Engineer: The target is Methyltransferase type 11 from Thiothrix, possibly one domain of it: MFYKTLYPLYRKTGASTYFRKRRFDLIREMLALTPGQRVLEVGCSSGIDFMQFADQYQVMGVDVRDVPKVCDFPFRQLNAKSLPWPDRHFDAVVSIGVLEHIQPIDTLCAVTAEIRRVAKRFCVIVPSNGTWIEPHTWVPWWQLRGQHTKPPCAFELNYFSDEAWLQFPGFLDAVTKRYWHVPGVQNLMILG

The starting binder is: MSRRDDDDDDDDDRRFYRRLSRLARIVARAADEGDDPDAVIEAFRQEAARVRGGSPRQRRQMRRFIRFWSRNFFPGHEAEFDELIRELD

Modelled complex:
Amino acid sequence: MFYKTLYPLYRKTGASTYFRKRRFDLIREMLALTPGQRVLEVGCSSGIDFMQFADQYQVMGVDVRDVPKVCDFPFRQLNAKSLPWPDRHFDAVVSIGVLEHIQPIDTLCAVTAEIRRVAKRFCVIVPSNGTWIEPHTWVPWWQLRGQHTKPPCAFELNYFSDEAWLQFPGFLDAVTKRYWHVPGVQNLMILG
Amino acid sequence: MSRRDDDDDDDDDRRFYRRLSRLARIVARAADEGDDPDAVIEAFRQEAARVRGGSPRQRRQMRRFIRFWSRNFFPGHEAEFDELIRELD
């Protein structure tokens, strides 16, 4: 209900463009990105998150799905559990809204390891387990609905704490930062 | 100039993190399959023995690692895993 009603309005008003730009500026700052660097986006979907920045960086996108693209940067359809690049090939790897969807847990472990392996630096963004509104369903305070740590309609999503995410391969020496993406929606950045 | 001890510590930490990554895969597979935790407990015991003589940082990380994986994926077996955690204090 809320997602179907609020999301089209969110897009129509230009609010999504504003908050996406804010997120990119934060990613750029936290990774100290400089023009010309090689950047991999894991789970790029249509490429919308990096399309306006492709001229500044050498961007490559990967996703298991091949959806219509809004971007000009190169894309490869593949699963990030096995990336076809050598160690430290990319100056930065960015993944936004992907890892919370990955099952089974062994596949998630493979993906976190590959993100670390191919990246000199990385930034992974997932929903915080303390978010007030669940960003996929737009359900407020789903934690109080008897689902313990998972939303009712998203019981397959990985909603780990900051410290818990750091126990995955490749993330053991990473740091975390929480930020509010939109009112009520808190994200966790995992930085390495 | 960089001291030899700093280079050895960095190499040791890299080896430690690689071992933990392999352990995480063992745990994740056992959890995904619904397997009894016996093999996981033995794998953690072997790594705890290596880490017991390691740096305080490595022992602290190993304690956090055991706690996360055991609590989230093997409820009801906390006593076995908690013994390993205590040995790393």

Analyst: All structures and binding effects here are computed, not measured.

Engineer: The first step gives the binder arginine in place of Tyr17, which touches the target's Leu172 and Asp173, and phenylalanine in place of Arg25, which salt-bridges to target Asp106 and touches Cys109 and Ala110. True or false: predicted binding weakens.

Analyst: False; it is predicted to tighten, and this becomes the baseline. Arg17 keeps the old contacts and adds a salt bridge to Asp173. Phe25 gives up Asp106 and lies against the target's Cys109, Ala110 and Pro169, a nonpolar patch that plausibly suits a ring. Either mutation could carry the gain.

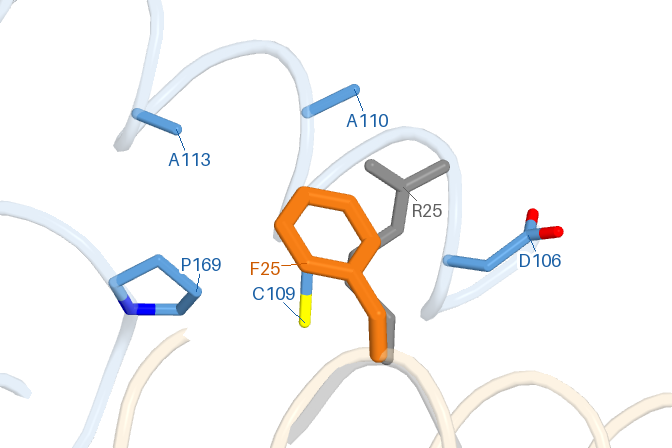
Phenylalanine in place of Arg25 near target Asp106, Cys109, Ala110 and Pro169, with the old side chain gray, the new one orange and target residues blue. The close-ups each come from a single predicted structure, whose polar contacts are dashed; only those that persist from model to model count as bonds in the text.

Engineer: Next is serine in place of Asp32, which touches target Pro104 and hydrogen-bonds to the backbone of Ile105 and Asp106, with lysine in place of Gln61, which hydrogen-bonds to target Gln167. Would that help or hurt?

Analyst: Neither, really, in the prediction, so the baseline stays. Ser32 removes a like charge beside Asp106 and hydrogen-bonds to it. Lys61 keeps Gln167 and reaches the backbone of target Leu166 and Leu172. Lost contacts, including Asp32's backbone bonds, may offset these gains.

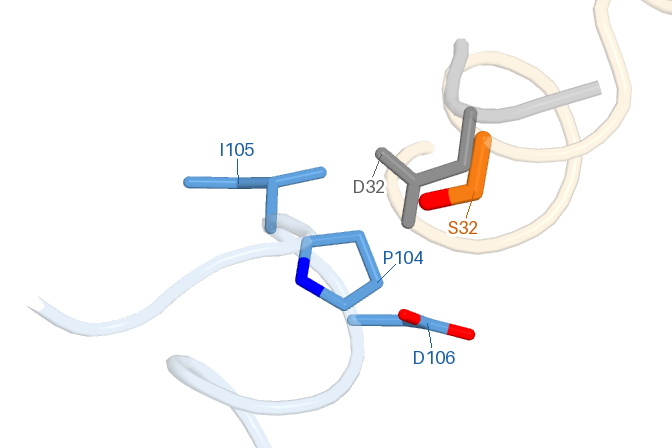
Serine in place of Asp32, beside target Pro104, Ile105 and Asp106.

Engineer: Claim: arginine in place of Gln61, the partner of target Gln167, with alanine in place of Arg60, which has no lasting target contact, improves predicted binding. Agree or disagree?

Analyst: Disagree; it is predicted to bind worse. Arg61 makes the same contacts lysine does, so they don't explain the drop.

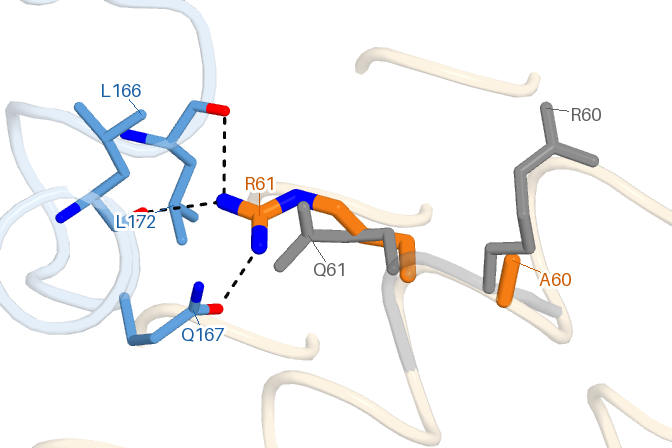
Arginine in place of Gln61 and alanine in place of Arg60, with target Leu166, Gln167 and Leu172.

Engineer: Take leucine in place of both Phe25, on the target's Cys109 patch, and Phe68, which rests against target Phe160, Ala164, Gln167 and Phe168. True or false: modelled binding weakens.

Analyst: True, and greatly: no reliable bound arrangement emerges. Leucine is hydrophobic too, but probably cannot cover what a flat ring does at one or both sites.

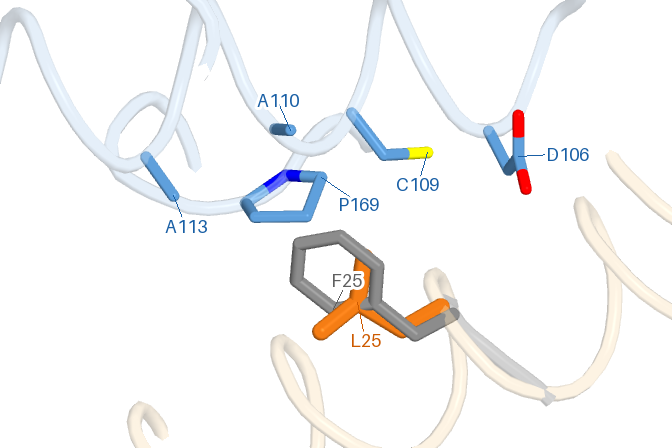
Leucine in place of Phe25, overlaid on the baseline's pose near target Cys109, Ala110 and Pro169.

Engineer: Would it help or hurt to put glycine in place of Ala28, which touches target Ile105 and Asp106, and lysine in place of Phe68, next to target Phe160 and Phe168?

Analyst: Hurt badly, by prediction, leaving the binder's placement uncertain. Glycine can loosen a helix, and lysine would bring charge into an aromatic site.

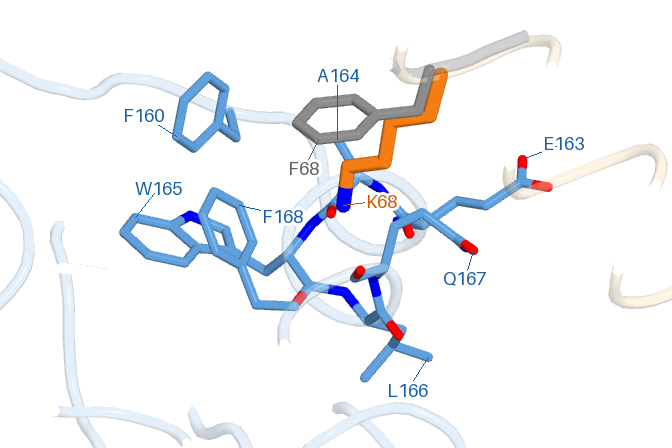
Lysine in place of Phe68, overlaid on the baseline's pose near target Phe160, Gln167 and Phe168.

Engineer: Claim: arginine in place of Ala28 and glutamine in place of Asp32, both bordering target Ile105 and Asp106, make a better predicted binder.

Analyst: Disagree; it is predicted to be far worse, with no dependable docking. Arginine might seem a match for Asp106, but may not fit where alanine does. Glutamine could also contribute.

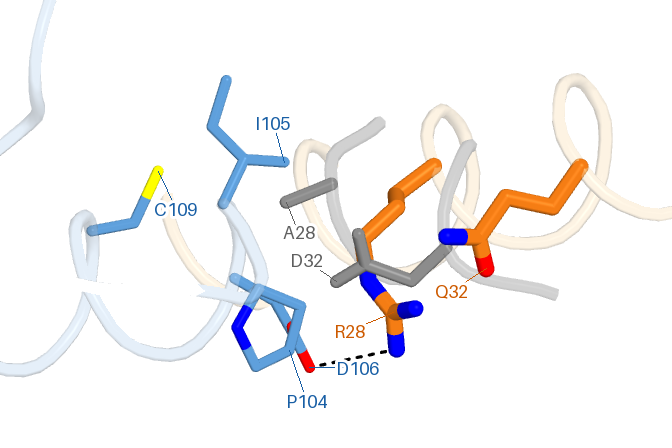
Arginine in place of Ala28 and glutamine in place of Asp32, near target Pro104, Ile105 and Asp106.

Engineer: Now valine in place of Ala28, against target Ile105, and leucine in place of Gln61, bonded to target Gln167. True or false: predicted affinity falls.

Analyst: True, steeply, and the complex is left unresolved. Branched valine suits helices less well and may crowd the target, while leucine cannot make glutamine's hydrogen bond.

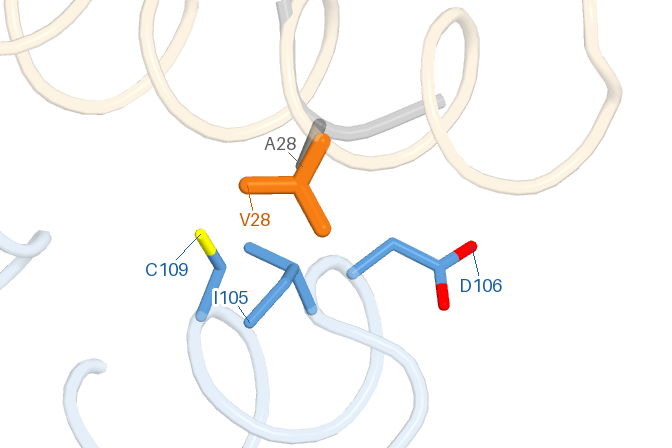
Valine in place of Ala28, overlaid on the baseline's pose near target Ile105, Asp106 and Cys109.

Engineer: What about methionine in place of Gln61, beside target Gln167, and tyrosine in place of Phe68, against target Phe160 and Phe168? Help or hurt?

Analyst: Predicted binding is hurt severely, with no trustworthy pose. Tyrosine keeps the ring, but its hydroxyl may lack room or a partner. Methionine's loss of the hydrogen bond could matter too.

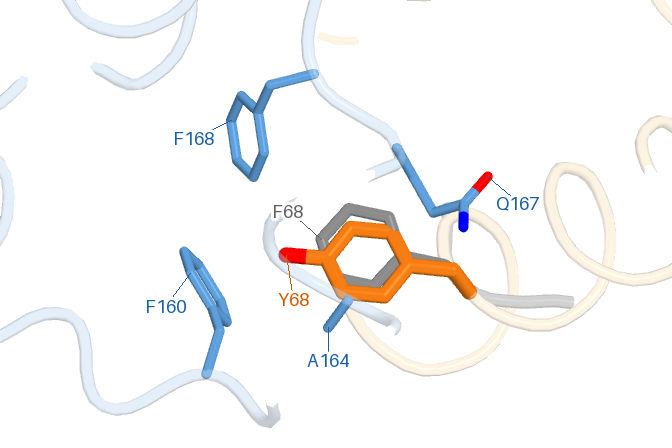
Tyrosine in place of Phe68, overlaid on the baseline's pose among target Phe160, Ala164, Gln167 and Phe168.

Engineer: Claim: leucine in place of Phe65, which touches target Leu172, and glycine in place of Phe73, which touches target Ile105, strengthen modelled binding.

Analyst: Disagree; it is modelled as much weaker, without a settled position. Removing both rings probably costs nonpolar contact and may disturb the binder's own fold.

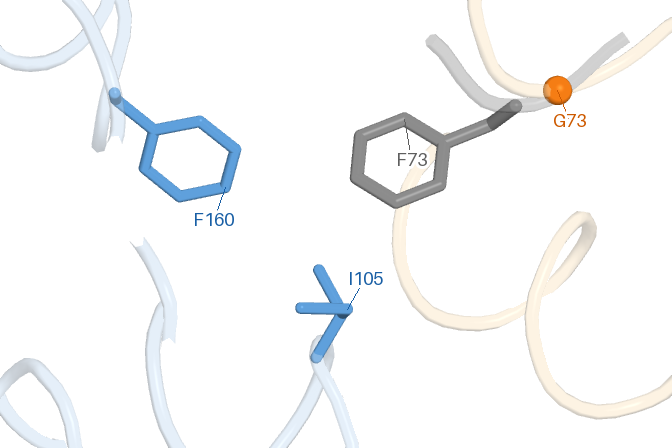
Glycine in place of Phe73, overlaid on the baseline's pose near target Ile105 and Phe160.

Engineer: Try tyrosine in place of Arg64, which salt-bridges to target Glu163, with leucine in place of Phe68, on target Phe160 and Phe168. True or false: predicted binding loosens.

Analyst: True, by a wide margin, and no convincing complex forms. Losing a charge pair and a ring together is the likely cause.

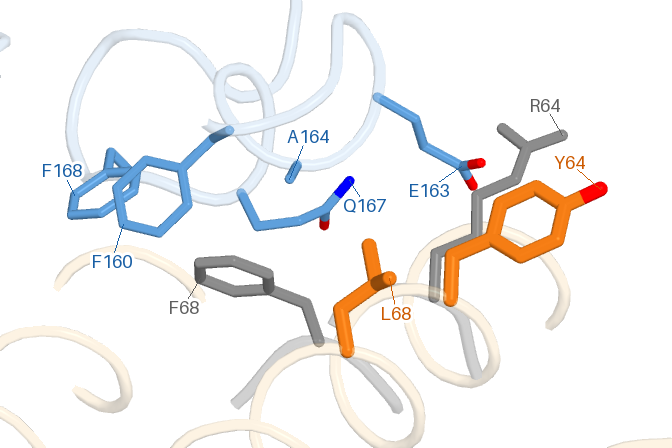
Leucine in place of Phe68 and tyrosine in place of Arg64, overlaid on the baseline's pose near target Phe160, Glu163 and Phe168.

Engineer: Would leucine help or hurt in place of both Ala28, against target Ile105, and Phe68, against target Phe168?

Analyst: Hurt heavily, the prediction says, with no clear binding mode. Leucine may be too large at 28 and the wrong shape at 68, though neither change appears alone.

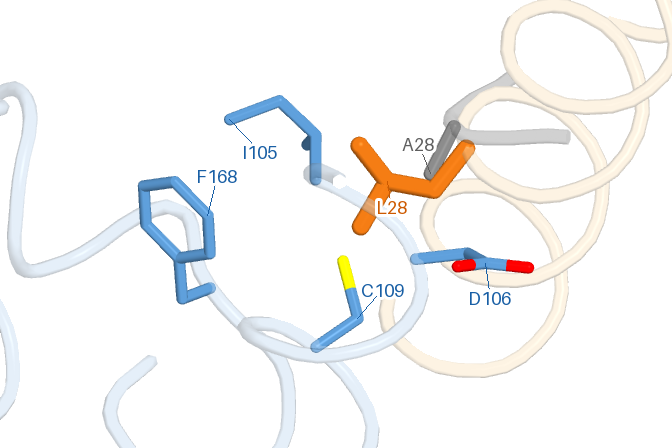
Leucine in place of Ala28, overlaid on the baseline's pose near target Ile105, Asp106 and Cys109.

Engineer: This step has tryptophan in place of Phe65, by target Leu172, and arginine in place of Trp69, which contacts target Ile105, Cys109 and Phe168 and hydrogen-bonds to Gln167's backbone. Claim: predicted binding improves.

Analyst: Disagree; predicted binding is far poorer and the pose is unreliable. Arginine would put charge on a hydrophobic surface, and a larger ring at 65 may crowd its neighbors.

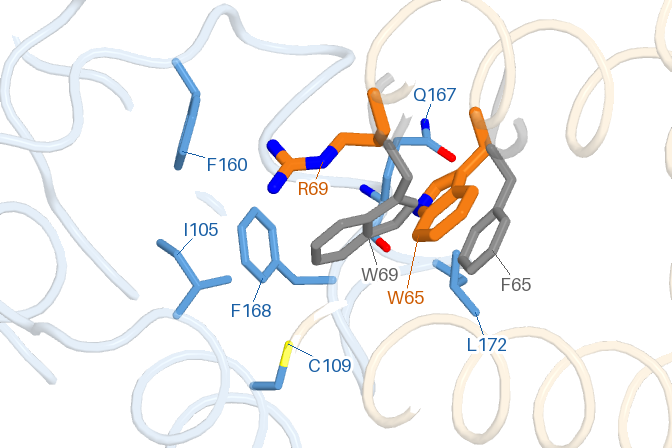
Arginine in place of Trp69 and tryptophan in place of Phe65, overlaid on the baseline's pose near target Ile105, Phe168 and Leu172.

Engineer: Consider lysine in place of Arg17 and asparagine in place of Arg64, which salt-bridge to target Asp173 and Glu163 respectively. True or false: computed binding weakens.

Analyst: True, it is computed to bind less tightly. Lys17 keeps its salt bridge, whereas Asn64 only hydrogen-bonds to Glu163, and the binder's Gln61 and Trp69 lose their hydrogen bonds to target Gln167. That suggests position 64 is the larger cost.

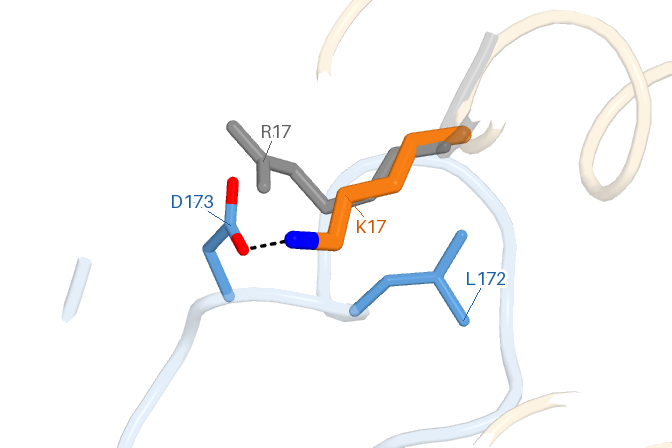
Lysine in place of Arg17, beside target Leu172 and Asp173.

Engineer: Does it help or hurt to put serine in place of Asp32, on the target's backbone at Ile105 and Asp106, with glutamate in place of Ala49, which makes no regular target contact?

Analyst: Neither; predicted binding is about level, and the baseline stands. Ser32 only grazes the target and Glu49 stays clear. Relief from repulsion by Asp106 may balance the lost hydrogen bonds.

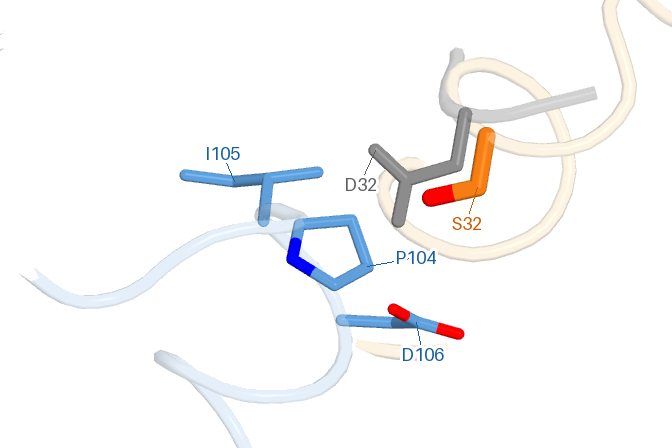
Serine in place of Asp32, near target Pro104, Ile105 and Asp106.

Engineer: Claim: alanine in place of Val27 and leucine in place of Glu78, neither in steady contact with the target, give a better predicted binder.

Analyst: Agree, it is predicted to bind better and becomes the baseline. Neither new residue engages the target, so contacts don't explain it. Both favor helices and might steady the fold.

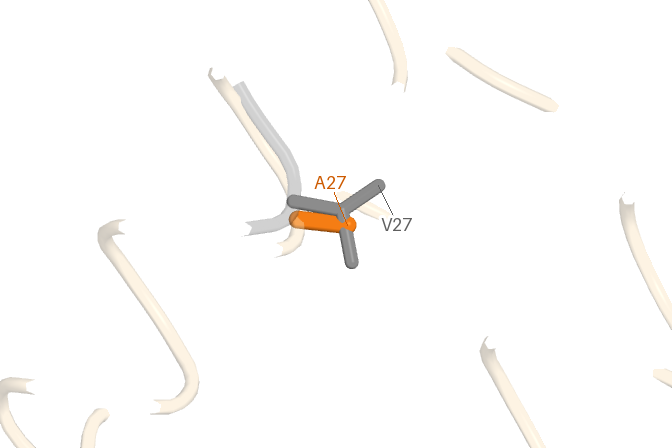
Alanine in place of Val27, with no target residue near enough to draw.

Engineer: Next comes glutamate in place of Arg64, paired with target Glu163, and methionine in place of Phe65, which now just brushes target Gln167 and Leu172. True or false: predicted binding drops.

Analyst: True, it is predicted to be weaker. Met65 stays marginal, but Glu64 sets like charges together, the likelier cause. The binder's Gln61 and Trp69 again lose their bonds to Gln167.

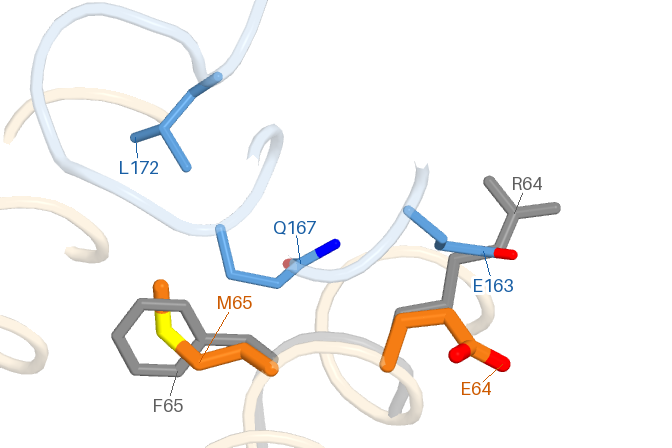
Glutamate in place of Arg64 and methionine in place of Phe65, near target Glu163, Gln167 and Leu172.

Engineer: Would methionine in place of Phe25, on target Cys109, Ala110 and Pro169, help or hurt alongside tyrosine in place of Arg64, the partner of target Glu163?

Analyst: Hurt a great deal, as modelled. Met25 misses Ala110, Tyr64 touches Glu163 without a salt bridge, and the binder's Trp69 loses its backbone bond. Reduced coverage and lost charge pairing probably both count.

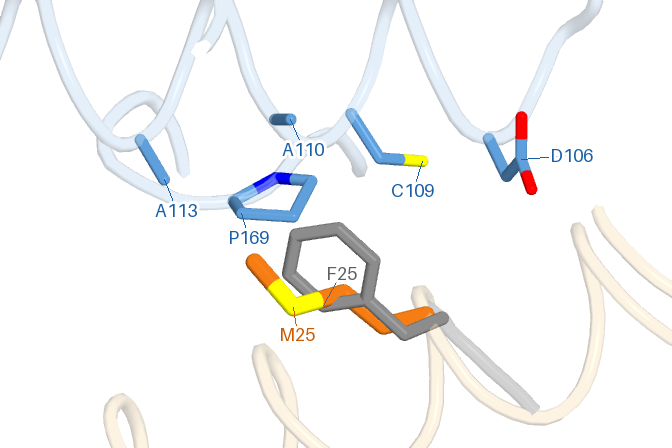
Methionine in place of Phe25, near target Cys109, Ala110 and Pro169.

Engineer: Claim: histidine in place of Ser21, on target Pro169, and glycine in place of Phe68, against target Phe160, Ala164, Gln167 and Phe168, raise predicted affinity.

Analyst: Disagree; predicted affinity is far lower. His21 still meets Pro169, but Gly68 scarcely reaches Gln167, and the binder's Arg17 and Ala28 lose contacts too. The vacated aromatic site is the probable reason.

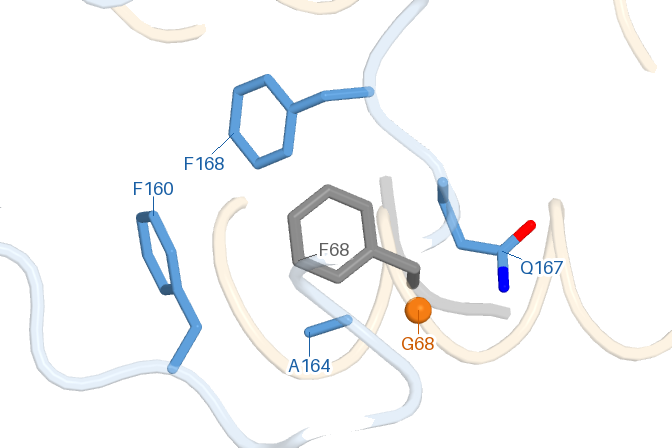
Glycine in place of Phe68, with target Phe160, Ala164, Gln167 and Phe168.

Engineer: Which design is best overall?

Analyst: The one carrying Arg17, Phe25, Ala27 and Leu78, which has a confidently modelled interface and is predicted to bind far better than the start: MSRRDDDDDDDDDRRFRRRLSRLAFIAARAADEGDDPDAVIEAFRQEAARVRGGSPRQRRQMRRFIRFWSRNFFPGHLAEFDELIRELD

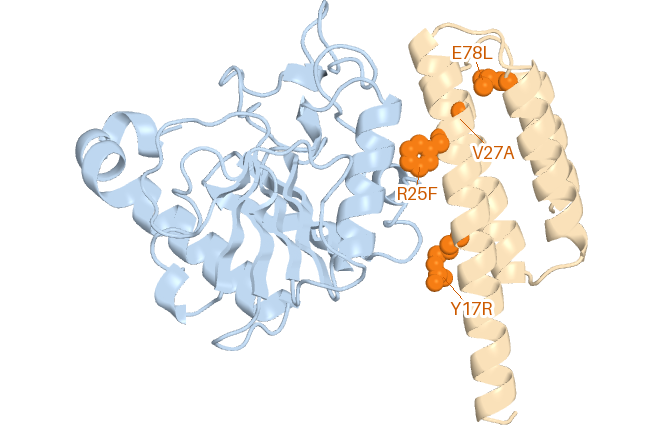
The final complex, with the target pale blue, the binder pale orange and side chains that differ from the start as orange spheres.

Engineer: What does this target want from a binder?

Analyst: The predictions favor an aromatic center on the binder's first and third helices: Phe25 on the target's Cys109, Ala110 and Pro169, Phe68 on Phe160 and Phe168, Trp69 on Ile105, Cys109 and Phe168, and Phe73 on Ile105 and Phe160. Around it, they favor positive charge at binder positions 17 and 64, facing target Asp173 and Glu163, a small alanine at 28, and a hydrogen-bonding residue such as glutamine at 61. Position 32 appears to tolerate serine.

They disfavor replacing those rings, even Phe68 with tyrosine, putting glycine or anything bulkier than alanine at 28, and making 64 neutral or acidic. Because the mutations come in pairs, each single-position preference remains an inference.